Student: The target is a transglycosylase SLT domain-containing protein from Crenothrix polyspora.

Target sequence: MNRLSIVKTLLLAIIVGHTAPLYAFVPSGYQWVARQSQVPEHYFYGIALNESGKRLANKDYRPWPWTLNVEGKAYFYPTRKACHRALTGFLGQGKTIIDIGLMQVNWHYHHDKLGNPWQALDPYFNLHVGARILRHEYDKTHDWFQAVGRYHSPGQLSGQKQRATNYANNVFKRLARLRQRS

Starting minibinder: MTAEEKYEELLEELGVPRPTMRAKNSSSSPDSDSDDELVLVYSRPVSEEAQERIDAALLAFLDDPDDRPAR

Predicted starting complex, target first:
Amino acid sequence: MNRLSIVKTLLLAIIVGHTAPLYAFVPSGYQWVARQSQVPEHYFYGIALNESGKRLANKDYRPWPWTLNVEGKAYFYPTRKACHRALTGFLGQGKTIIDIGLMQVNWHYHHDKLGNPWQALDPYFNLHVGARILRHEYDKTHDWFQAVGRYHSPGQLSGQKQRATNYANNVFKRLARLRQRS
Amino acid sequence: MTAEEKYEELLEELGVPRPTMRAKNSSSSPDSDSDDELVLVYSRPVSEEAQERIDAALLAFLDDPDDRPAR
């Protein structure tokens, strides 16, 4: 009786275990924002990692909110205040091609969505802006691979399309590695 | 207590509801022409000190390693 009951219980557990979610590596907060903007959480988190990923002292690799990319050069700051001071300094120098925050939202192209430098750095706001940009690209293409690539390079020129494809390939490779390890 | 619960408890302590994302030009039906300005709206002003506490708690929630992948 006991041995037969234990075996049946283990078989049920094994069968149920085969239906576990495939994307458990996505942190809870990214799941929450992705759900509200109707984007796949793993593509959303994969973009954030590609855009603002930083190796931390504890060896974690995670998106970093106090991140600027100014004309192709990456800058990481320890605090929002420090990042904001740098951002306003660069803008005061007339530099407007700046990617900001967790999702690296470009100031030049998305200024009207970002409002002001302090707001653009808010982690909650920046994530939602990025998620809506990604959703908008999906609504145009109805293809998540294209939407991910167009998040980075939305243009129609052949070079811009190649950069979009390369970017999407990089994100998908990262997701494949994370999924294997989880 | 989870990082999300700590974040929410801090907002309650400060009397600040979770920020609302508001479309600048909402319409009676959602459509592809809705090129809305995304506005972060707080129900109350916050001090710089309170904002720093909120940012730290929010980042802890966002980065909660519930089932983080192996490095």

All structures and binding changes here are a model's predictions, not observations.

Before I order a binder with R18I, L58M and L62Q, tell me: do they hurt binding?

Tutor: Yes, predicted binding suffers badly, so the starting design stays. Originally, L58 rests on the target's P123 and Y124, L62 on its G29, P123 and L127, and R18 grazes its W32. The variant cannot be placed reliably. Polar glutamine may suit that greasy patch poorly, but this step cannot separate the changes.

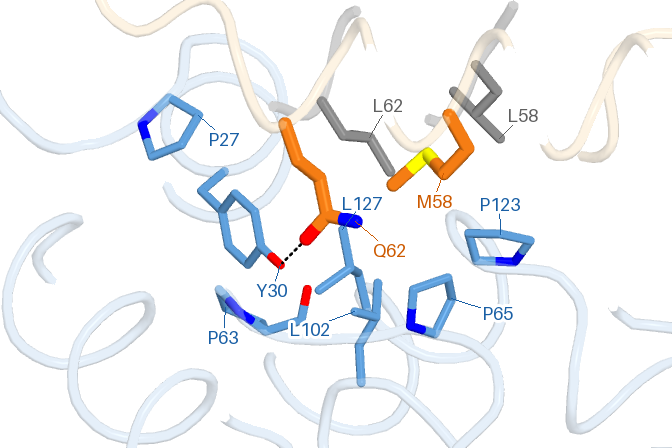
Binder changes L62Q and L58M near target Y30, P123 and L127, with old side chains gray, new ones orange and target residues blue. Here and below, any dashes link polar atoms that lie close in one sampled model; the discussion ignores those that don't recur across predictions.

Student: Is binding impaired by E48K?

Tutor: Yes, it is predicted to be impaired. E48, on the binder's second helix, forms a salt bridge with target K81, and the variant has no dependable pose. The reversal probably turns attraction into repulsion.

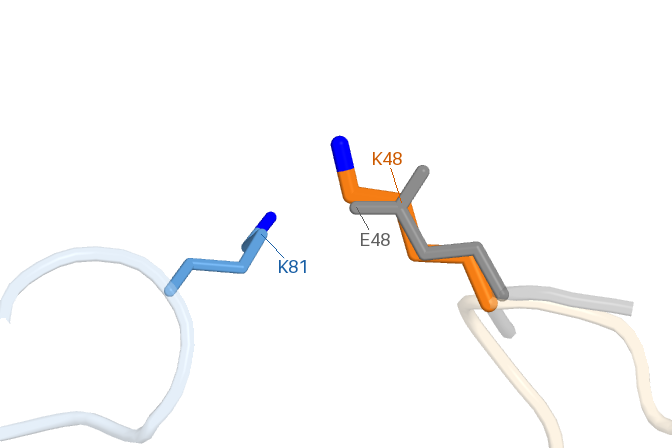
Binder change E48K beside target K81.

Student: Does R68S tend to improve or spoil binding?

Tutor: It seems to do neither in the model, and is not kept. On the binder's third helix, neither arginine nor serine holds a lasting contact with the target.

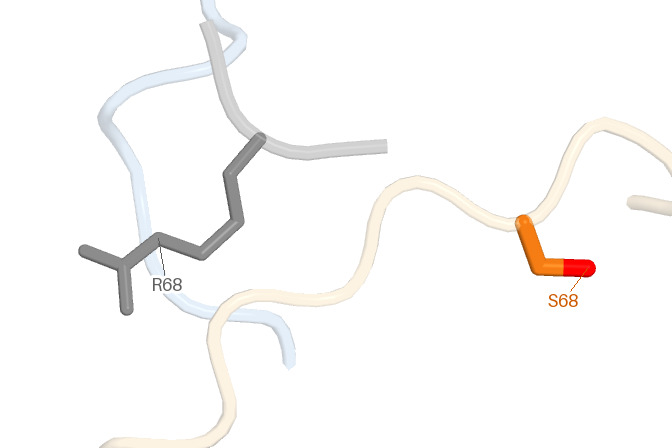
Binder change R68S, with the old binder laid onto the new pose and no target residue close enough to draw.

Student: Could you check whether L40A, F61Y and R68N give the target a stronger partner than the best design so far?

Tutor: A weaker one, by prediction, with no trustworthy pose. L40, on the binder's second strand, covers target D122, Y124 and F125, while F61 touches target G29 and R68 has no firm contact. Alanine plausibly leaves the aromatic rings uncovered, though the other changes may contribute.

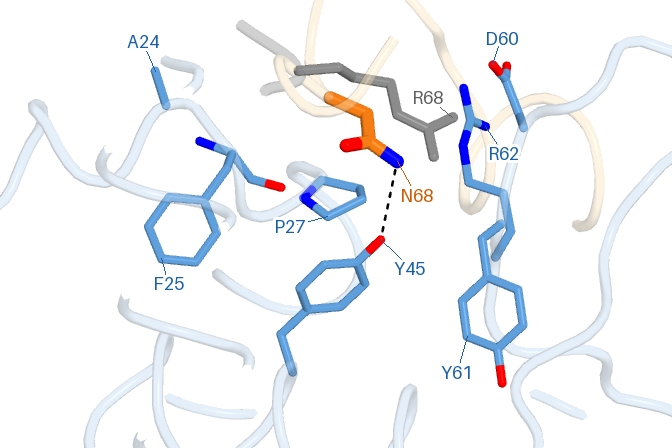
Binder change R68N near target A24, F25, P27 and R62.

Student: Claim: the variant with L40K, Y42R and A70Y is a better binder. Agree or disagree?

Tutor: Disagree; it is expected to bind worse. The pose shifts, and K40 lies against target Q119 instead of the aromatic patch. R42 loses tyrosine's hydrogen bond to target D122, and position 70 stays out of contact. Binder R18 gains a hydrogen bond to target Y124, apparently too little compensation.

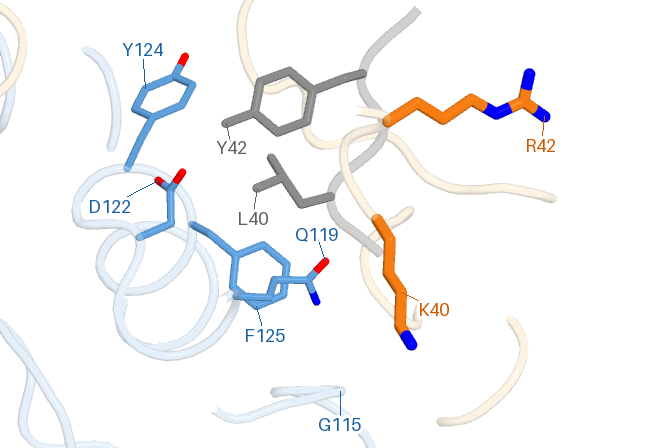
Binder changes L40K and Y42R near target Q119, D122, Y124 and F125.

Student: What is the net effect of F61W on binding?

Tutor: A predicted net gain, making this the best design so far. Phenylalanine, on the binder's second helix, touches only target G29; tryptophan keeps that contact and reaches target W32. Glycine leaves room for a broad ring, and the added aromatic packing probably explains the gain.

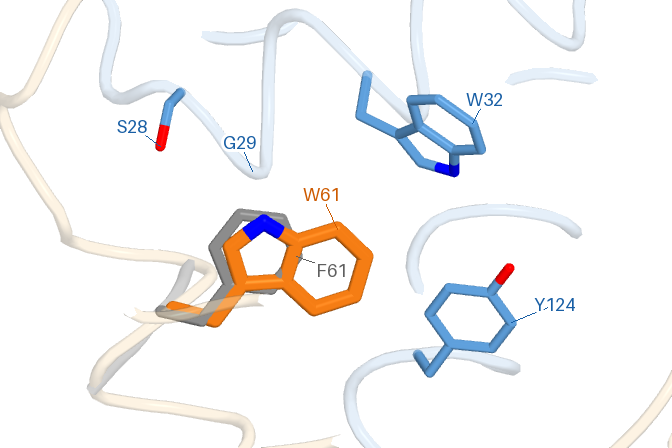
Binder change F61W near target S28, G29 and W32.

Student: Before I add D55S to that design, does it hurt binding?

Tutor: Yes, computed binding suffers. D55, also on the second helix, forms a salt bridge with target R80, despite sitting near the target's negative D122. Serine hydrogen-bonds to R80 and touches target P123, but has no charge. Binder E48 also loses its bridge to target K81. The lost charge pairs seem to outweigh any relief from repulsion.

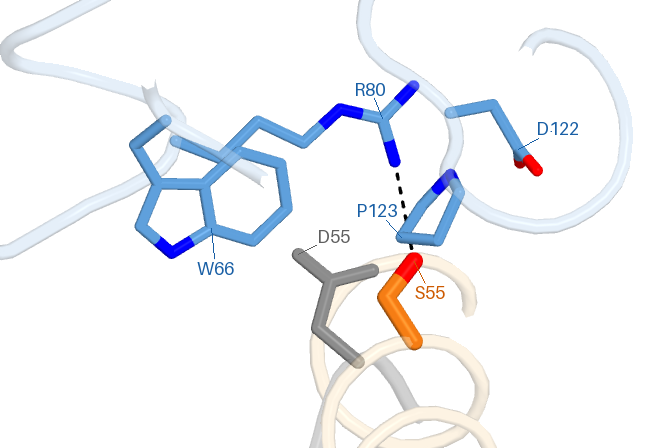
Binder change D55S among target W66, R80, D122 and P123.

Student: Is binding impaired by P30I, P65T and P69D?

Tutor: Not at all; it is predicted to be enhanced, and all three join W61 in the best design so far. None of the prolines holds a steady contact. Now T65 sits on target P27 and D69 brushes target A24, while I30 stays clear. Binder D67 hydrogen-bonds to target S28, and binder R68 to the backbone of target Y23, also touching A24. Removing prolines may let the third helix settle against the target, but no single change can take the credit.

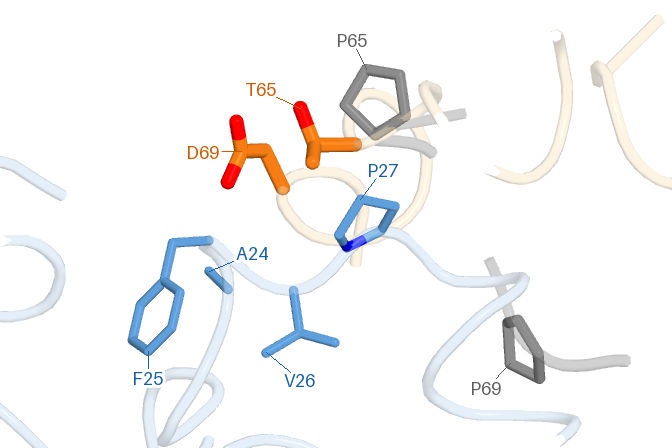
Binder changes P65T and P69D along target A24, F25, V26 and P27.

Student: Would Y42S, W61Q and D67N tend to improve or spoil binding?

Tutor: They are predicted to spoil it severely. W61 lies against target G29 and W32 and hydrogen-bonds to S28; in a shifted pose, Q61 turns to target Y124 instead. N67 loses aspartate's hydrogen bond to S28, and S42 loses a faint contact with target D122. Giving up the large ring is a likely cause, though not an isolated one.

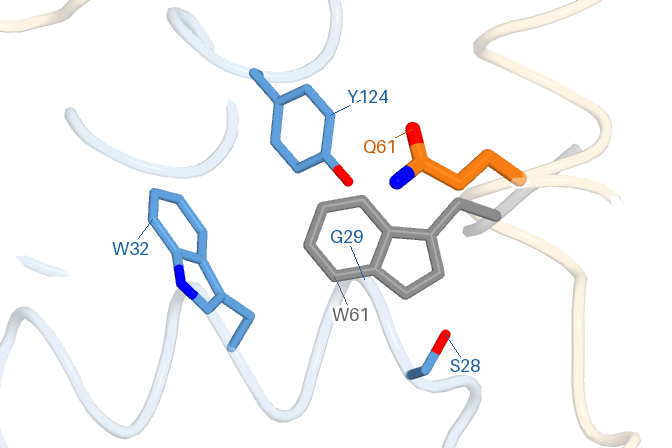
Binder change W61Q near target S28, G29, W32 and Y124.

Student: Could you check whether D33E, D36S and D67W make a stronger partner?

Tutor: No, the model expects a weaker one. Loop residues E33 and S36 only skim the target, around H136 and K113 respectively. W67 loses the hydrogen bond to target S28 and finds no replacement, while binder T65 leaves target P27. Bulk here may unseat the third helix.

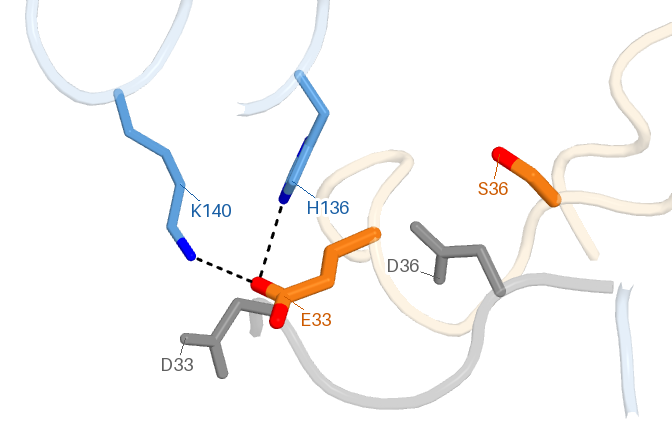
Binder changes D33E and D36S with target H136 and K140, the old binder laid onto the new pose.

Student: Claim: E37Y with T65M binds better than the best design so far. Agree?

Tutor: Disagree; the prediction is worse. Loop position 37 touches target D112 either way, but M65 loses threonine's contact with target P27. Binder D64 moves onto P27, and binder R68 releases target Y23 and A24. Methionine may fit poorly there, although E37Y could share the blame.

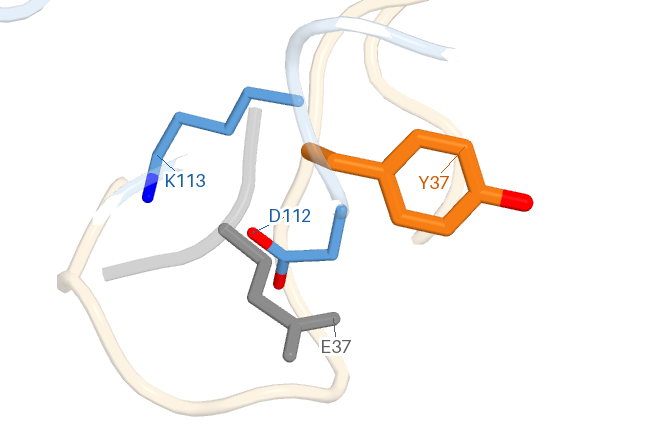
Binder change E37Y beside target D112 and K113.

Student: What is the net effect of Y7A, D33E and D64E?

Tutor: A large predicted loss, and the binder's placement becomes uncertain. Beforehand, Y7 on the first helix barely reaches target Y124, D33 has no steady partner, and loop residue D64 shares a backbone hydrogen bond with target S28. These modest contacts don't explain so large a drop.

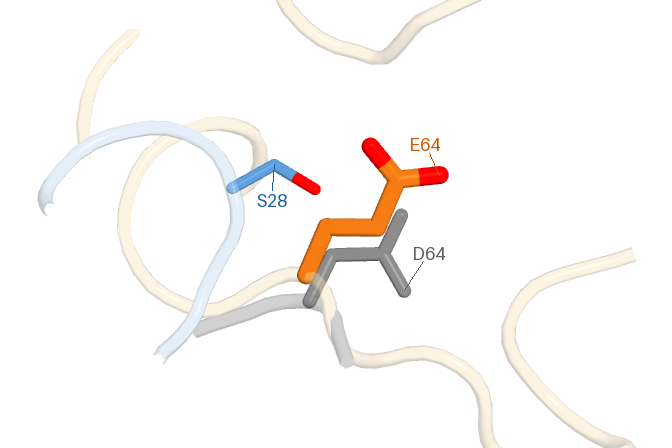
Binder change D64E beside target S28.

Student: Before I order Y42H, D55N and R71H, do they hurt binding?

Tutor: Yes, modelled binding suffers greatly. N55 touches target W66, but its salt bridge to target R80 becomes a neutral hydrogen bond, as with serine, again suggesting that charge matters. Position 42 trades a light touch on target D122 for one on Q119, and position 71 stays unengaged. Binder P19 also loses its backbone hydrogen bond to target Y124, so D55N may be only part of it.

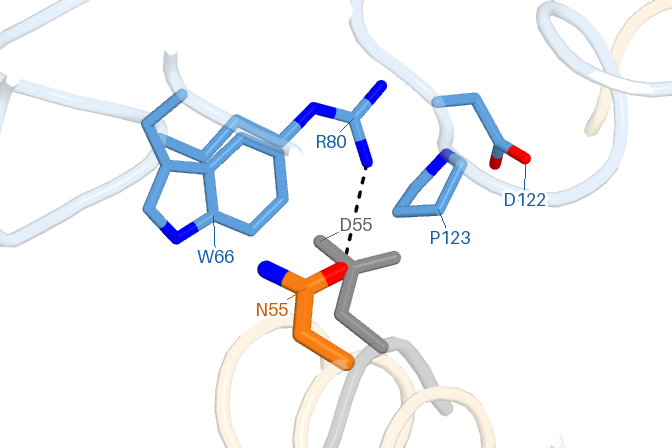
Binder change D55N among target W66, R80, D122 and P123.

Student: Is binding impaired by A70G?

Tutor: No, it is predicted to be preserved, and the best design so far stands. Neither residue engages the target from this spot on the third helix.

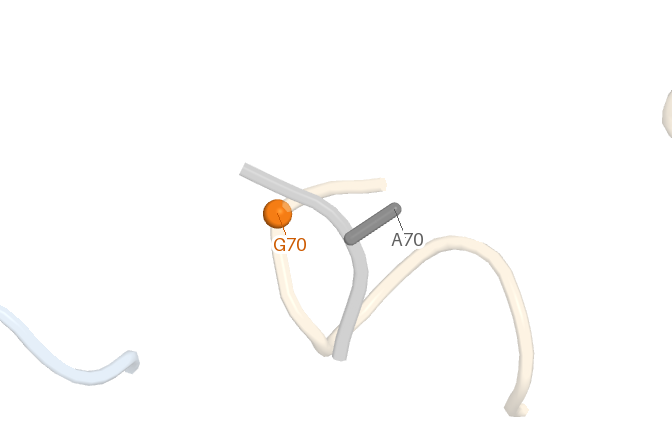
Binder change A70G, with no target residue near enough to show.

Student: Does L58A tend to improve or spoil binding?

Tutor: It tends to spoil it, in the model. Leucine reaches from the second helix to target P123 and Y124, whereas alanine holds neither. Binder L62 moves onto P123 but leaves target Y30. This lone change suggests that the patch needs a sizeable nonpolar side chain.

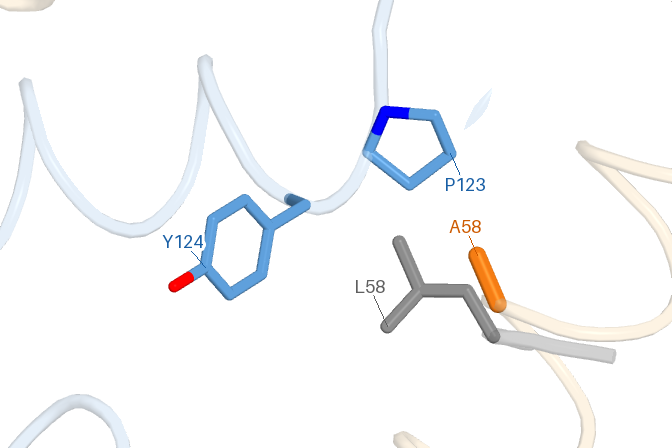
Binder change L58A beside target P123 and Y124.

Student: Could you check whether P19G, E48Q and D64E give a stronger partner?

Tutor: A weaker one is predicted. In its loop, G19 keeps the backbone hydrogen bond to target Y124 but loses proline's packing there. Q48 cannot form the salt bridge to target K81. E64 retains its backbone bond to target S28, yet binder D67 and R68 lose their hydrogen bonds. Any of these losses could contribute.

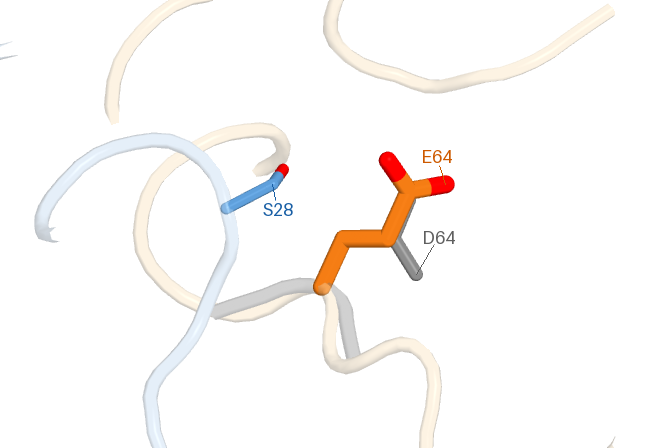
Binder change D64E next to target S28.

Student: Claim: M21V with D63N makes a better binder. Agree or disagree?

Tutor: Agree, it is expected to bind better, and both changes are kept. In the best design so far, M21 on the first strand touches only target H128; valine contacts Y124 and F125 too. N63 gives up a salt bridge to target R62 but keeps its packing and backbone hydrogen bond there. Valine's branched shape suits strands and may fit these rings better, though neither change is tested alone.

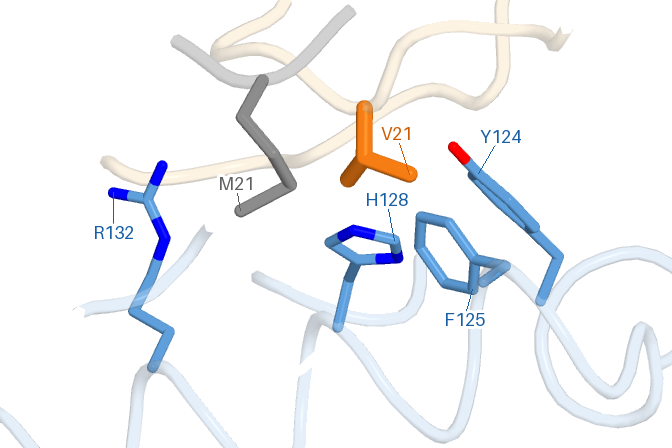
Binder change M21V near target Y124, F125, H128 and R132.

Student: What is the net effect of adding D36A, R68S and A70G?

Tutor: No net effect is predicted, so they are not kept. Position 36 still only grazes target K113, and position 70 remains free. S68 loses arginine's contact with target A24, which appears dispensable.

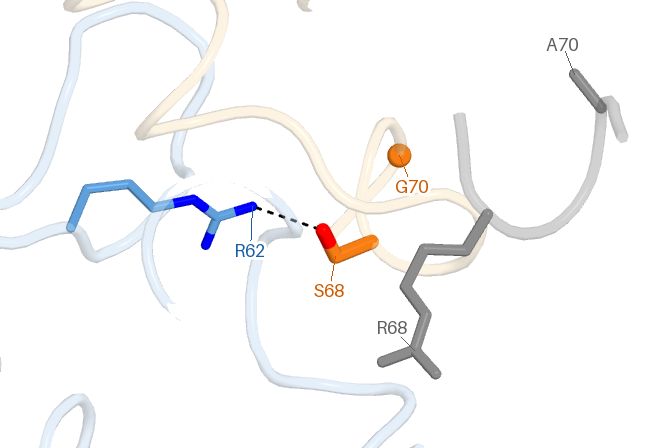
Binder changes R68S and A70G with target R62, the old binder laid onto the new pose.

Student: Which design comes out best overall?

Tutor: The one carrying M21V, P30I, F61W, D63N, P65T and P69D. It is predicted to bind far better than the starting design, with a confidently modelled interface.

Final sequence: MTAEEKYEELLEELGVPRPTVRAKNSSSSIDSDSDDELVLVYSRPVSEEAQERIDAALLAWLNDTDDRDAR

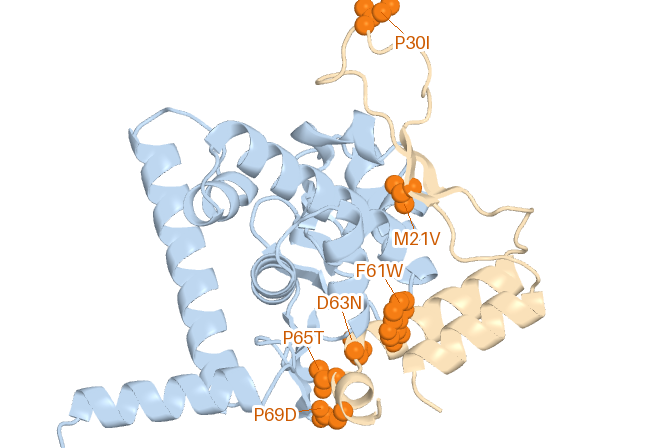
The final complex, with the target pale blue, the binder pale orange and side chains that differ from the start as orange spheres.

Student: So what does this target want from a binder?

Tutor: The predictions favor nonpolar cover for the target's P123, Y124, F125, L127 and H128, supplied by the binder's P19, V21, L38, L40, L58 and L62. They favor tryptophan at binder position 61, across target G29 and W32, and acids at 48 and 55, facing target K81 and R80. Less certainly, they favor a third helix without prolines at 65 and 69, with T65 on target P27 and D67 near target S28.

They disfavor shrinking the interface leucines or making them polar, removing the charge at 48 or 55, and adding bulk at 65 or 67, though much of that evidence comes from combined changes. Binder positions 36, 68 and 70 appear to tolerate small residues, and the salt bridge from position 63 seems expendable.